Side-chain preferences of a nanobody directed at a Bacteroidaceae DUF7660 protein

A tyrosine on one of the target's helices, with a methionine beside it and an isoleucine a turn further on, marks a hydrophobic patch in a site otherwise rich in glutamates. The target is a DUF7660 domain-containing protein from Bacteroidaceae, possibly a single domain of it, and the binder is a 116-residue nanobody. All structures and outcomes described here are computed, and none has been measured.

Target sequence: MTMDCISKRIEEISSKKAFLAFLDELNSSFLKNSEEWENRTIDEFLNAMQSWIEDYSSSEFNDIDWGKVDYSLLARILYMGKIYE

Starting nanobody: QVQLVESGGGLVRTGGSLRLSCAASGSTEGLGSMKWYRQAPGLQREWIATISRKGTVRYASSVEGRFTGSRENEETVYLYLNNLEPEDTAVYYCEVFPQFSLETYWGQGTQVTVSS

Predicted structure:
């Protein structure tokens, strides 16, 4: 049973309004549940974003056009800052 | 596609112990951390522990010192529940977030019931 819908919502983020709502949710997640986060300091969060970008873009799973940055990609990168290890 | 199956739940008395297992199958290459959650009736899901790919474990403060997680391999983790109390009664779930996917996978859960 799949109980997490965050990936579906990230792919649907196509406006400034939707992106700001995502940021609010991400910030609220940290304020309420920071113990759950893999990366809980600014340096850990930034390193996770960087590492995921490098690893994913060079992997066989890469389906992203890294020449085009949109709200969905920005949201995905931020989410990986929370969970990527 | 990843399928997770939790097992090891049951009925135990206060002060008892259980070992929960979570096994992943299917497309299990590139699995990341495996996590334990629990949900008591009428309450929100509660994060319990995260077991990294290398077997490092982080615990929620509510269970630290009583619960112990371990990782047998990339597909299998355990959660040892010690000194159980009635408030530990819940369905226990595991979750995995594959490293290169936005999808997460959950098991169907295993019931833990702690009686007085």
């Amino acid at each position: 049973m799949t109980m997490d819908c965050i990936s579906k919502r990230i792919e649907e983020i196509s406006s400034k309004k939707a992106f700001l709502a995502f940021l609010d949710e991400l910030n609220s997640s940290f304020l309420k549940n920071s113990e759950e986060w893999e990366n809980r300091t600014i340096d850990e969060f930034l390193n996770a974003m960087q590492s995921w970008i490098e690893d994913y873009s060079s992997s066989e799973f890469n389906d992203i056009d890294w020449g085009k940055v949109d709200y969905s990609l920005l949201a995905r990168i931020l989410y990986m800052g929370k969970i990527y290890e | 596609q990843v399928q997770l199956v939790e097992s090891g739940g049951g009925l135990v008395r206060t002060g008892g112990s259980l070992r929960l297992s979570c096994a992943a199958s299917g497309s299990t290459e590139g699995l990341g951390s495996m996590k334990w959650y629990r949900q008591a009736p009428g309450l929100q899901r509660e994060w319990i522990a995260t077991i990294s790919r290398k077997g490092t474990v982080r615990y929620a403060s509510s269970v630290e010192g009583r619960f112990t997680g371990s990782r047998e391999n990339e597909e299998t983790v355990y959660l040892y529940l010690n000194n159980l109390e009635p408030e530990d009664t819940a369905v226990y779930y595991c979750e995995v977030f594959p490293q290169f996917s936005l999808e997460t996978y959950w098991g169907q859960g295993t019931q833990v019931t702690v009686s007085s």

Numbering is sequential along each chain and follows no antibody scheme. At the outset, the binder's CDR3 lays Phe97 against target Tyr79, Met80 and Ile83, with Phe100 and Leu102 on nearby surfaces. Its CDR1, CDR2 and framework meet the target's acidic stretch from Glu35 to Glu38. Each mutant is built on, and compared with, the incumbent, the best design so far.

The mutant T50R/R53D/L102F/E103Q is predicted to boost binding and becomes the incumbent. In CDR2, Arg50 forms a salt bridge with target Glu38, which threonine only grazed, while Asp53 puts a like charge near target Glu85. In CDR3, Phe102 keeps the backbone hydrogen bond to target Ser7 and the packing on Ile10 and Arg76, trading Met80 for Ser7 and Glu11. Gln103 makes only glancing contact. The salt bridge and the broader ring are plausible contributors, but neither is tested alone.

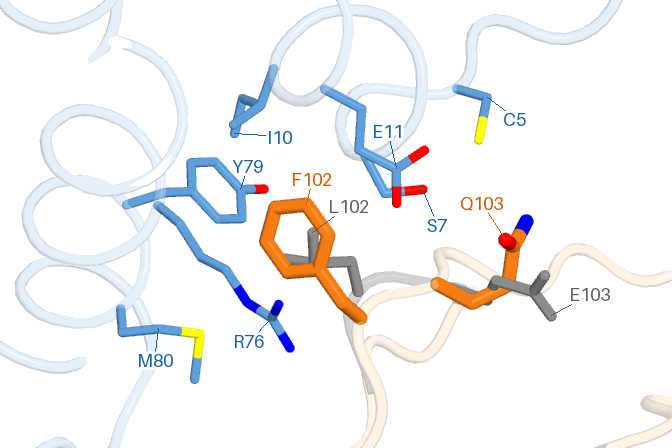
L102F and E103Q near target Ser7, Ile10, Glu11 and Arg76, with old side chains in gray, new ones in orange and target residues in blue. Here and below, any dashes link polar atoms that lie close in one sampled model; the text follows the consensus of the predictions, so the two can differ.

For D53G, the predicted effect is neutral, and the incumbent stays. Glycine removes the like charge beside target Glu85 and hydrogen-bonds to that residue through its backbone. Although this looks favorable, the outcome suggests that the CDR2 aspartate costs little.

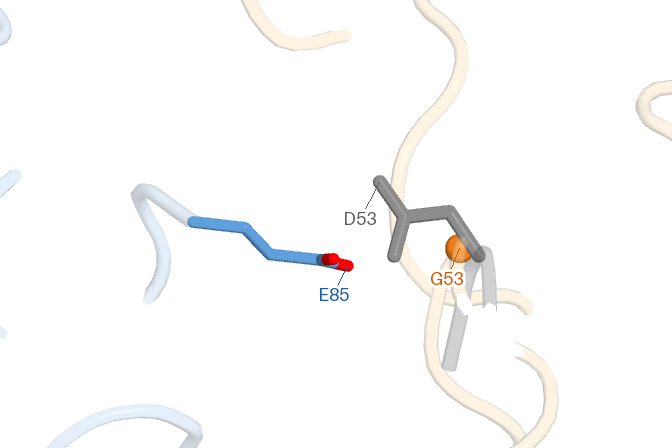
D53G beside target Glu85.

R50N/F97I/F100R/T104L is predicted to diminish binding and is set aside. The mutant cannot be placed on the target with confidence, so only the old contacts are informative. It gives up the arginine paired with target Glu38, the CDR3 ring on Tyr79 and Ile83, and the ring on Asp55, Tyr56 and Phe61. Any of these losses could matter.

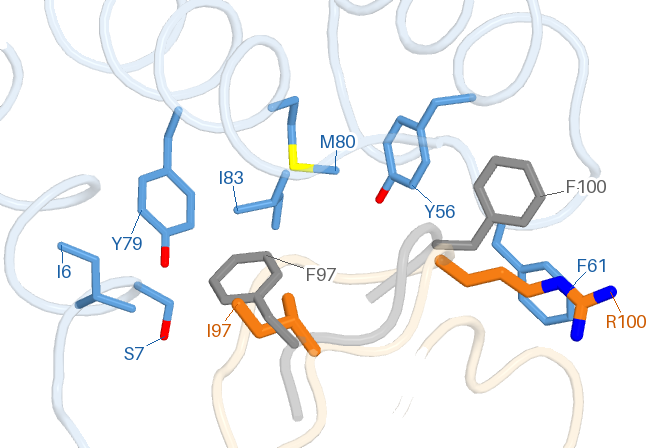
F100R and F97I with target Tyr56, Phe61, Tyr79 and Ile83.

With R50H/R58H/F102I, the predicted effect is strongly negative, and again no reliable pose emerges. The binder's CDR2 arginines had formed salt bridges with target Glu38 and Glu35. Histidine, shorter and mostly uncharged, is probably a poor substitute, and isoleucine lacks the flat face that Phe102 presented to target Ile10 and Arg76.

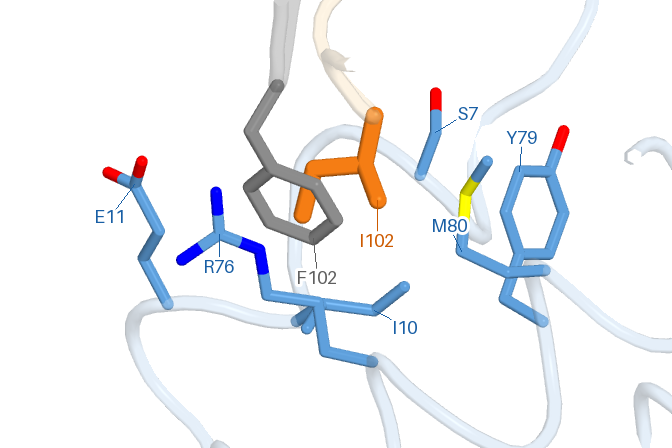
F102I among target Ser7, Ile10, Glu11 and Arg76.

K35Y/R58Y/F97H/Q99Y is predicted to diminish binding sharply. Its placement is too uncertain for new contacts to be read. The replacements remove the salt bridges from CDR1 Lys35 to target Glu36 and from binder Arg58 to target Glu35. They also make the ring at 97 more polar and enlarge the residue resting on target Tyr84. The blame cannot be apportioned.

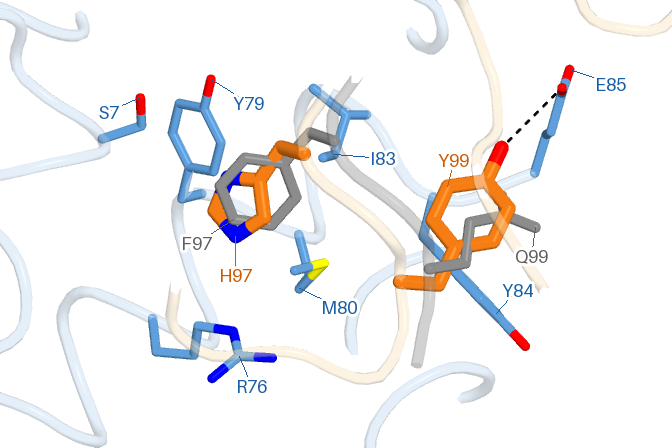
Q99Y and F97H near target Tyr79, Met80, Ile83 and Tyr84.

The single CDR3 replacement Q99R is predicted to boost binding and is carried forward. Glutamine packed on target Tyr84, whereas arginine only brushes Trp52, Tyr56, Tyr84 and Glu85. Elsewhere, binder Arg58 regains a salt bridge to target Glu38 as binder Lys35 loses its own to Glu36. Direct contacts do not explain the gain, though added positive charge may suit this acidic target.

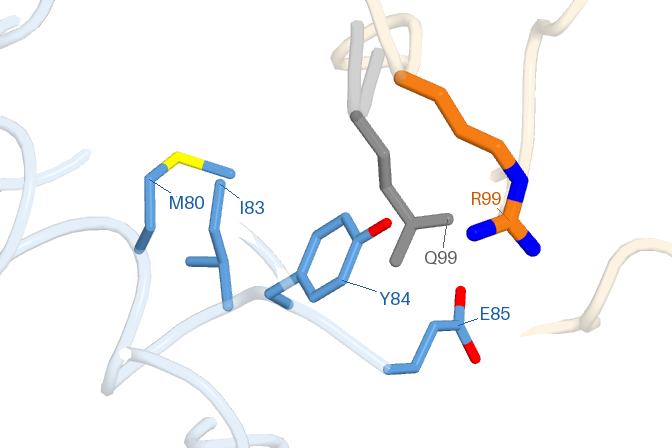
Q99R near target Ile83, Tyr84 and Glu85.

The predicted effect of F97Y is negative, so phenylalanine is retained. Tyrosine keeps the packing on target Met80 and Ile83 and adds Ser7 and Tyr79, but its hydroxyl finds no hydrogen-bond partner. The binder's Ser33 also loses its backbone bond to target Glu85. A polar tip may be unwelcome in this hydrophobic patch, even when the ring touches more of it.

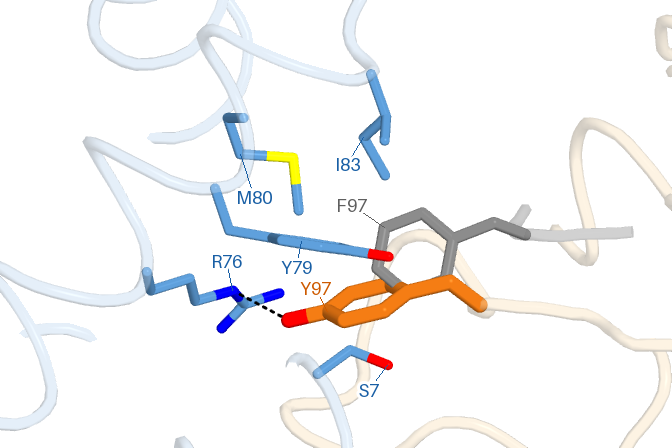
F97Y against target Ser7, Tyr79, Met80 and Ile83.

R50H/F97W/R99Y is predicted to diminish binding greatly, and yields no dependable model of the complex. It removes two positive charges, including the one paired with target Glu38, and puts a bulkier ring where phenylalanine met Met80 and Ile83. Lost attraction and crowding are both possible causes.

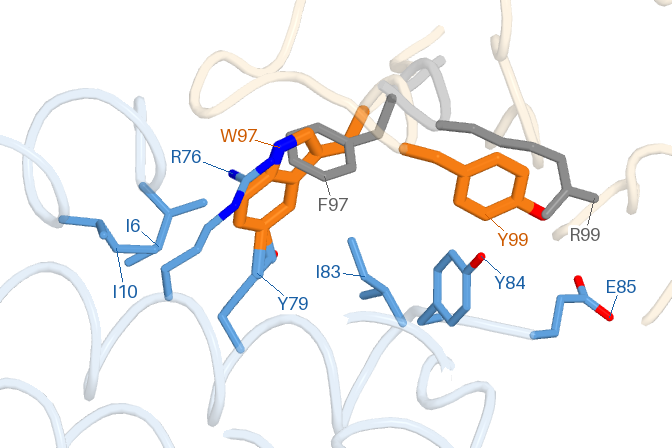
F97W and R99Y with target Tyr79, Ile83, Tyr84 and Glu85.

R58K, in CDR2, has a negative predicted effect and is not kept. Arginine made a salt bridge with target Glu38 and hydrogen bonds to the backbone of Glu35 and Trp37, while lysine holds no lasting contact here. Since the charge is unchanged, the reach and multiple donors of arginine's guanidinium group may account for the difference.

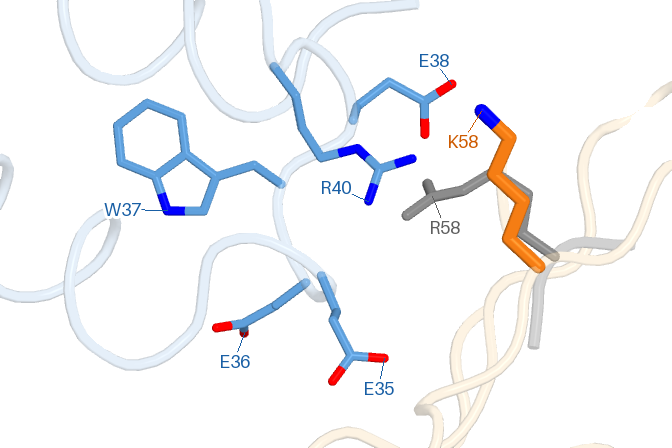
R58K beside target Glu35, Trp37, Glu38 and Arg40.

S52K/R58Q/T104H is predicted to boost binding and replaces the incumbent. In CDR3, threonine scarcely met the target, but His104 packs on its Met3 and Asp4 and hydrogen-bonds to Tyr79. In CDR2, Lys52 lies loosely near target Glu38, and Gln58 gives up the arginine's bonds. Other binder residues appear to compensate, with Lys35 pairing with target Glu38 and Arg50 bonding to the backbone of Glu35 and Glu36. Histidine is an appealing explanation, though its share is not isolated.

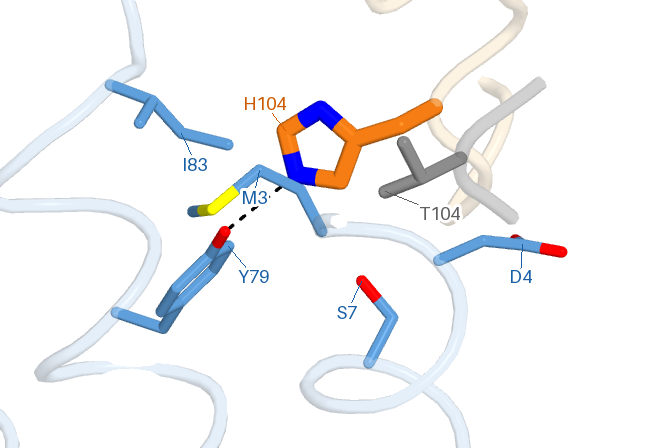
T104H with target Met3, Asp4 and Tyr79.

For Q58R/S101L, the predicted effect is positive, and both replacements are adopted. The restored Arg58 hydrogen-bonds to the backbone of target Trp37 and packs on Arg40 despite their like charges, while the compensating bonds from binder Lys35 and Arg50 disappear. CDR3 position 101 makes no stable contact as serine or leucine. Arginine is thus the more visible contributor, but leucine could act through the shape of the loop.

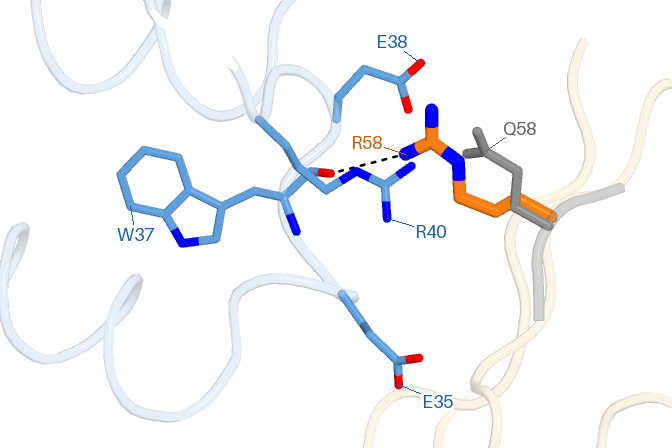
Q58R near target Glu35, Trp37, Glu38 and Arg40.

F97G is predicted to diminish binding severely. Glycine abandons the packing on target Tyr79, Met80 and Ile83, and binder His104 loses its bond to Tyr79. Neighboring CDR3 residues find new contacts, which evidently do not make up the loss. The ring probably both covers the patch and steadies the loop.

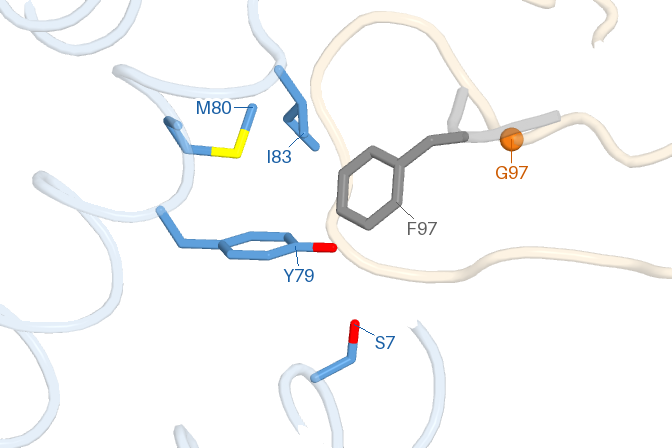
F97G facing target Tyr79, Met80 and Ile83.

The predicted effect of R58K/F102L/H104V is also strongly negative. Lys58 does reach target Glu38 and the nearby backbone this time, which points suspicion toward CDR3. There, Leu102 leaves target Ser7, Ile10 and Glu11 for Tyr56 and Ile64, while staying on Arg76. Val104 rests on target Cys5 and has no polar group with which to bond Tyr79.

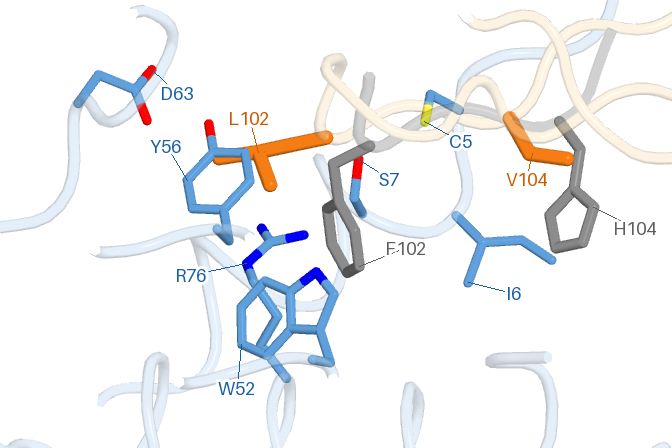
F102L and H104V among target Cys5, Ser7, Tyr56 and Arg76.

On its own, F102S is predicted to diminish binding by a wide margin. Serine hydrogen-bonds to target Arg76 but surrenders the backbone bond to Ser7 and the packing across Ser7, Ile10, Glu11, Arg76, Tyr79 and Met80. Binder Phe97 and Phe100 lose some packing too. A small polar group apparently cannot replace a ring that spans helical surfaces.

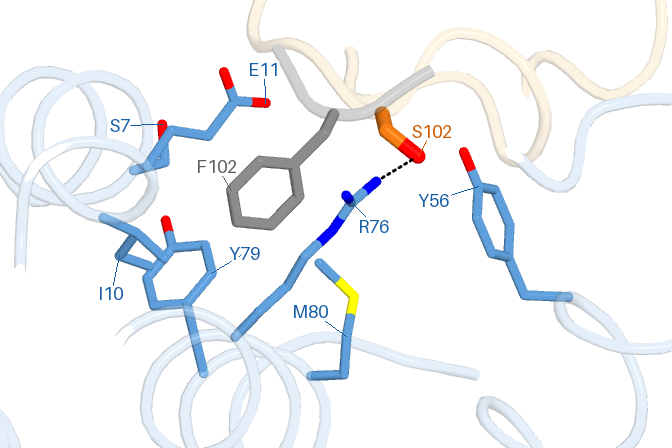
F102S with target Ser7, Ile10, Arg76, Tyr79 and Met80.

R58M/H104M has a negative predicted effect and leaves the incumbent in place. Methionine is long but cannot donate a side-chain hydrogen bond, so the links from position 58 to target Trp37 and from position 104 to target Tyr79 both lapse. Each new side chain only skims the surface, and either could explain the decline.

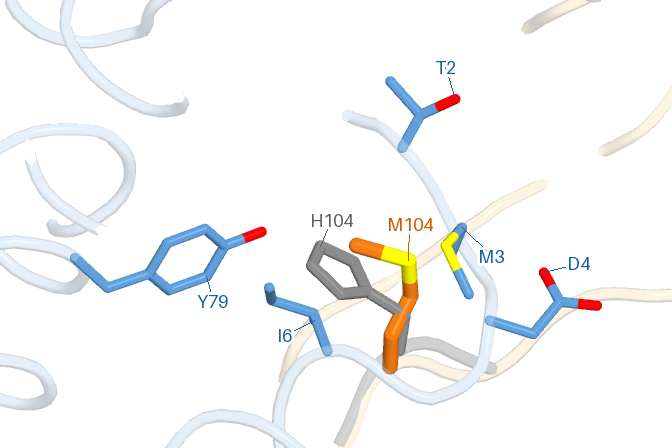
H104M near target Met3, Asp4, Ile6 and Tyr79.

R99K/F100L/F102V, all in CDR3, is predicted to diminish binding substantially. Lys99 keeps the charge and packs on target Tyr84. Leu100 retains target Phe61 but loses Asp55, Tyr56 and Ser59, and Val102 withdraws from Ser7, Ile10, Glu11 and Tyr79. Shrinking the two aromatic residues is the likeliest cause, although their separate costs are unknown.

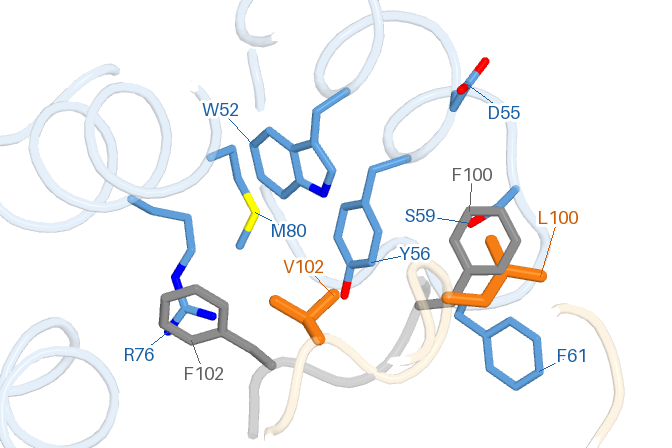
F102V and F100L with target Tyr56, Phe61, Arg76 and Met80.

The best design overall is the one produced by Q58R/S101L. It differs from the start by T50R/S52K/R53D/Q99R/S101L/L102F/E103Q/T104H, has a confidently modelled interface, and is predicted to bind far better than the starting nanobody.

Final nanobody: QVQLVESGGGLVRTGGSLRLSCAASGSTEGLGSMKWYRQAPGLQREWIARIKDKGTVRYASSVEGRFTGSRENEETVYLYLNNLEPEDTAVYYCEVFPRFLFQHYWGQGTQVTVSS

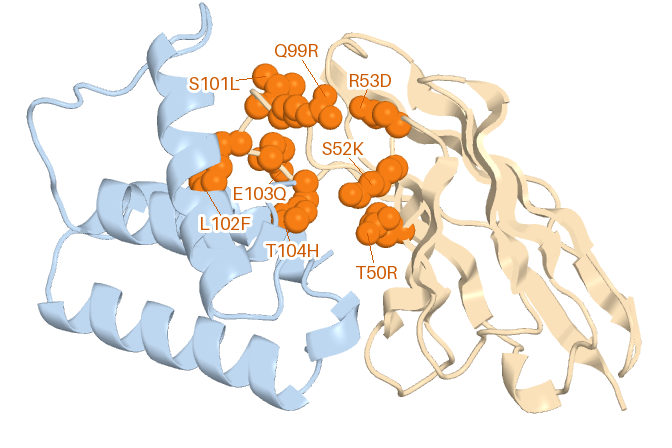
The final complex, with the target in pale blue, the binder in pale orange and side chains that differ from the start as orange spheres.

The predictions favor a binder whose CDR3 brings aromatic rings to the target's helices. The firmest evidence is for phenylalanine at 97, on target Tyr79, Met80 and Ile83, and at 102, between target Ser7 and Ile10 on one side and Arg76 and Met80 on the other. Phe100 on target Tyr56 and Phe61, and His104 bonded to target Tyr79, also appear useful, though both are tested only in combination. Arginine is preferred to glutamine at 99 despite its light contacts.

Along the target's acidic stretch, the predictions favor long, positively charged hydrogen-bond donors, with binder Arg50 paired to Glu38 and binder Arg58 reaching the backbone of Trp37. The unvaried framework residues Tyr37, Trp47 and Ser61 hold target Glu35 and Glu36, and CDR1 Ser33 holds target Glu85. Position 53 accepts aspartate or glycine about equally. The changes to avoid, on these predictions, are shrinking the rings at 97 or 102, adding a hydroxyl at 97, and treating lysine as equivalent to arginine at 58.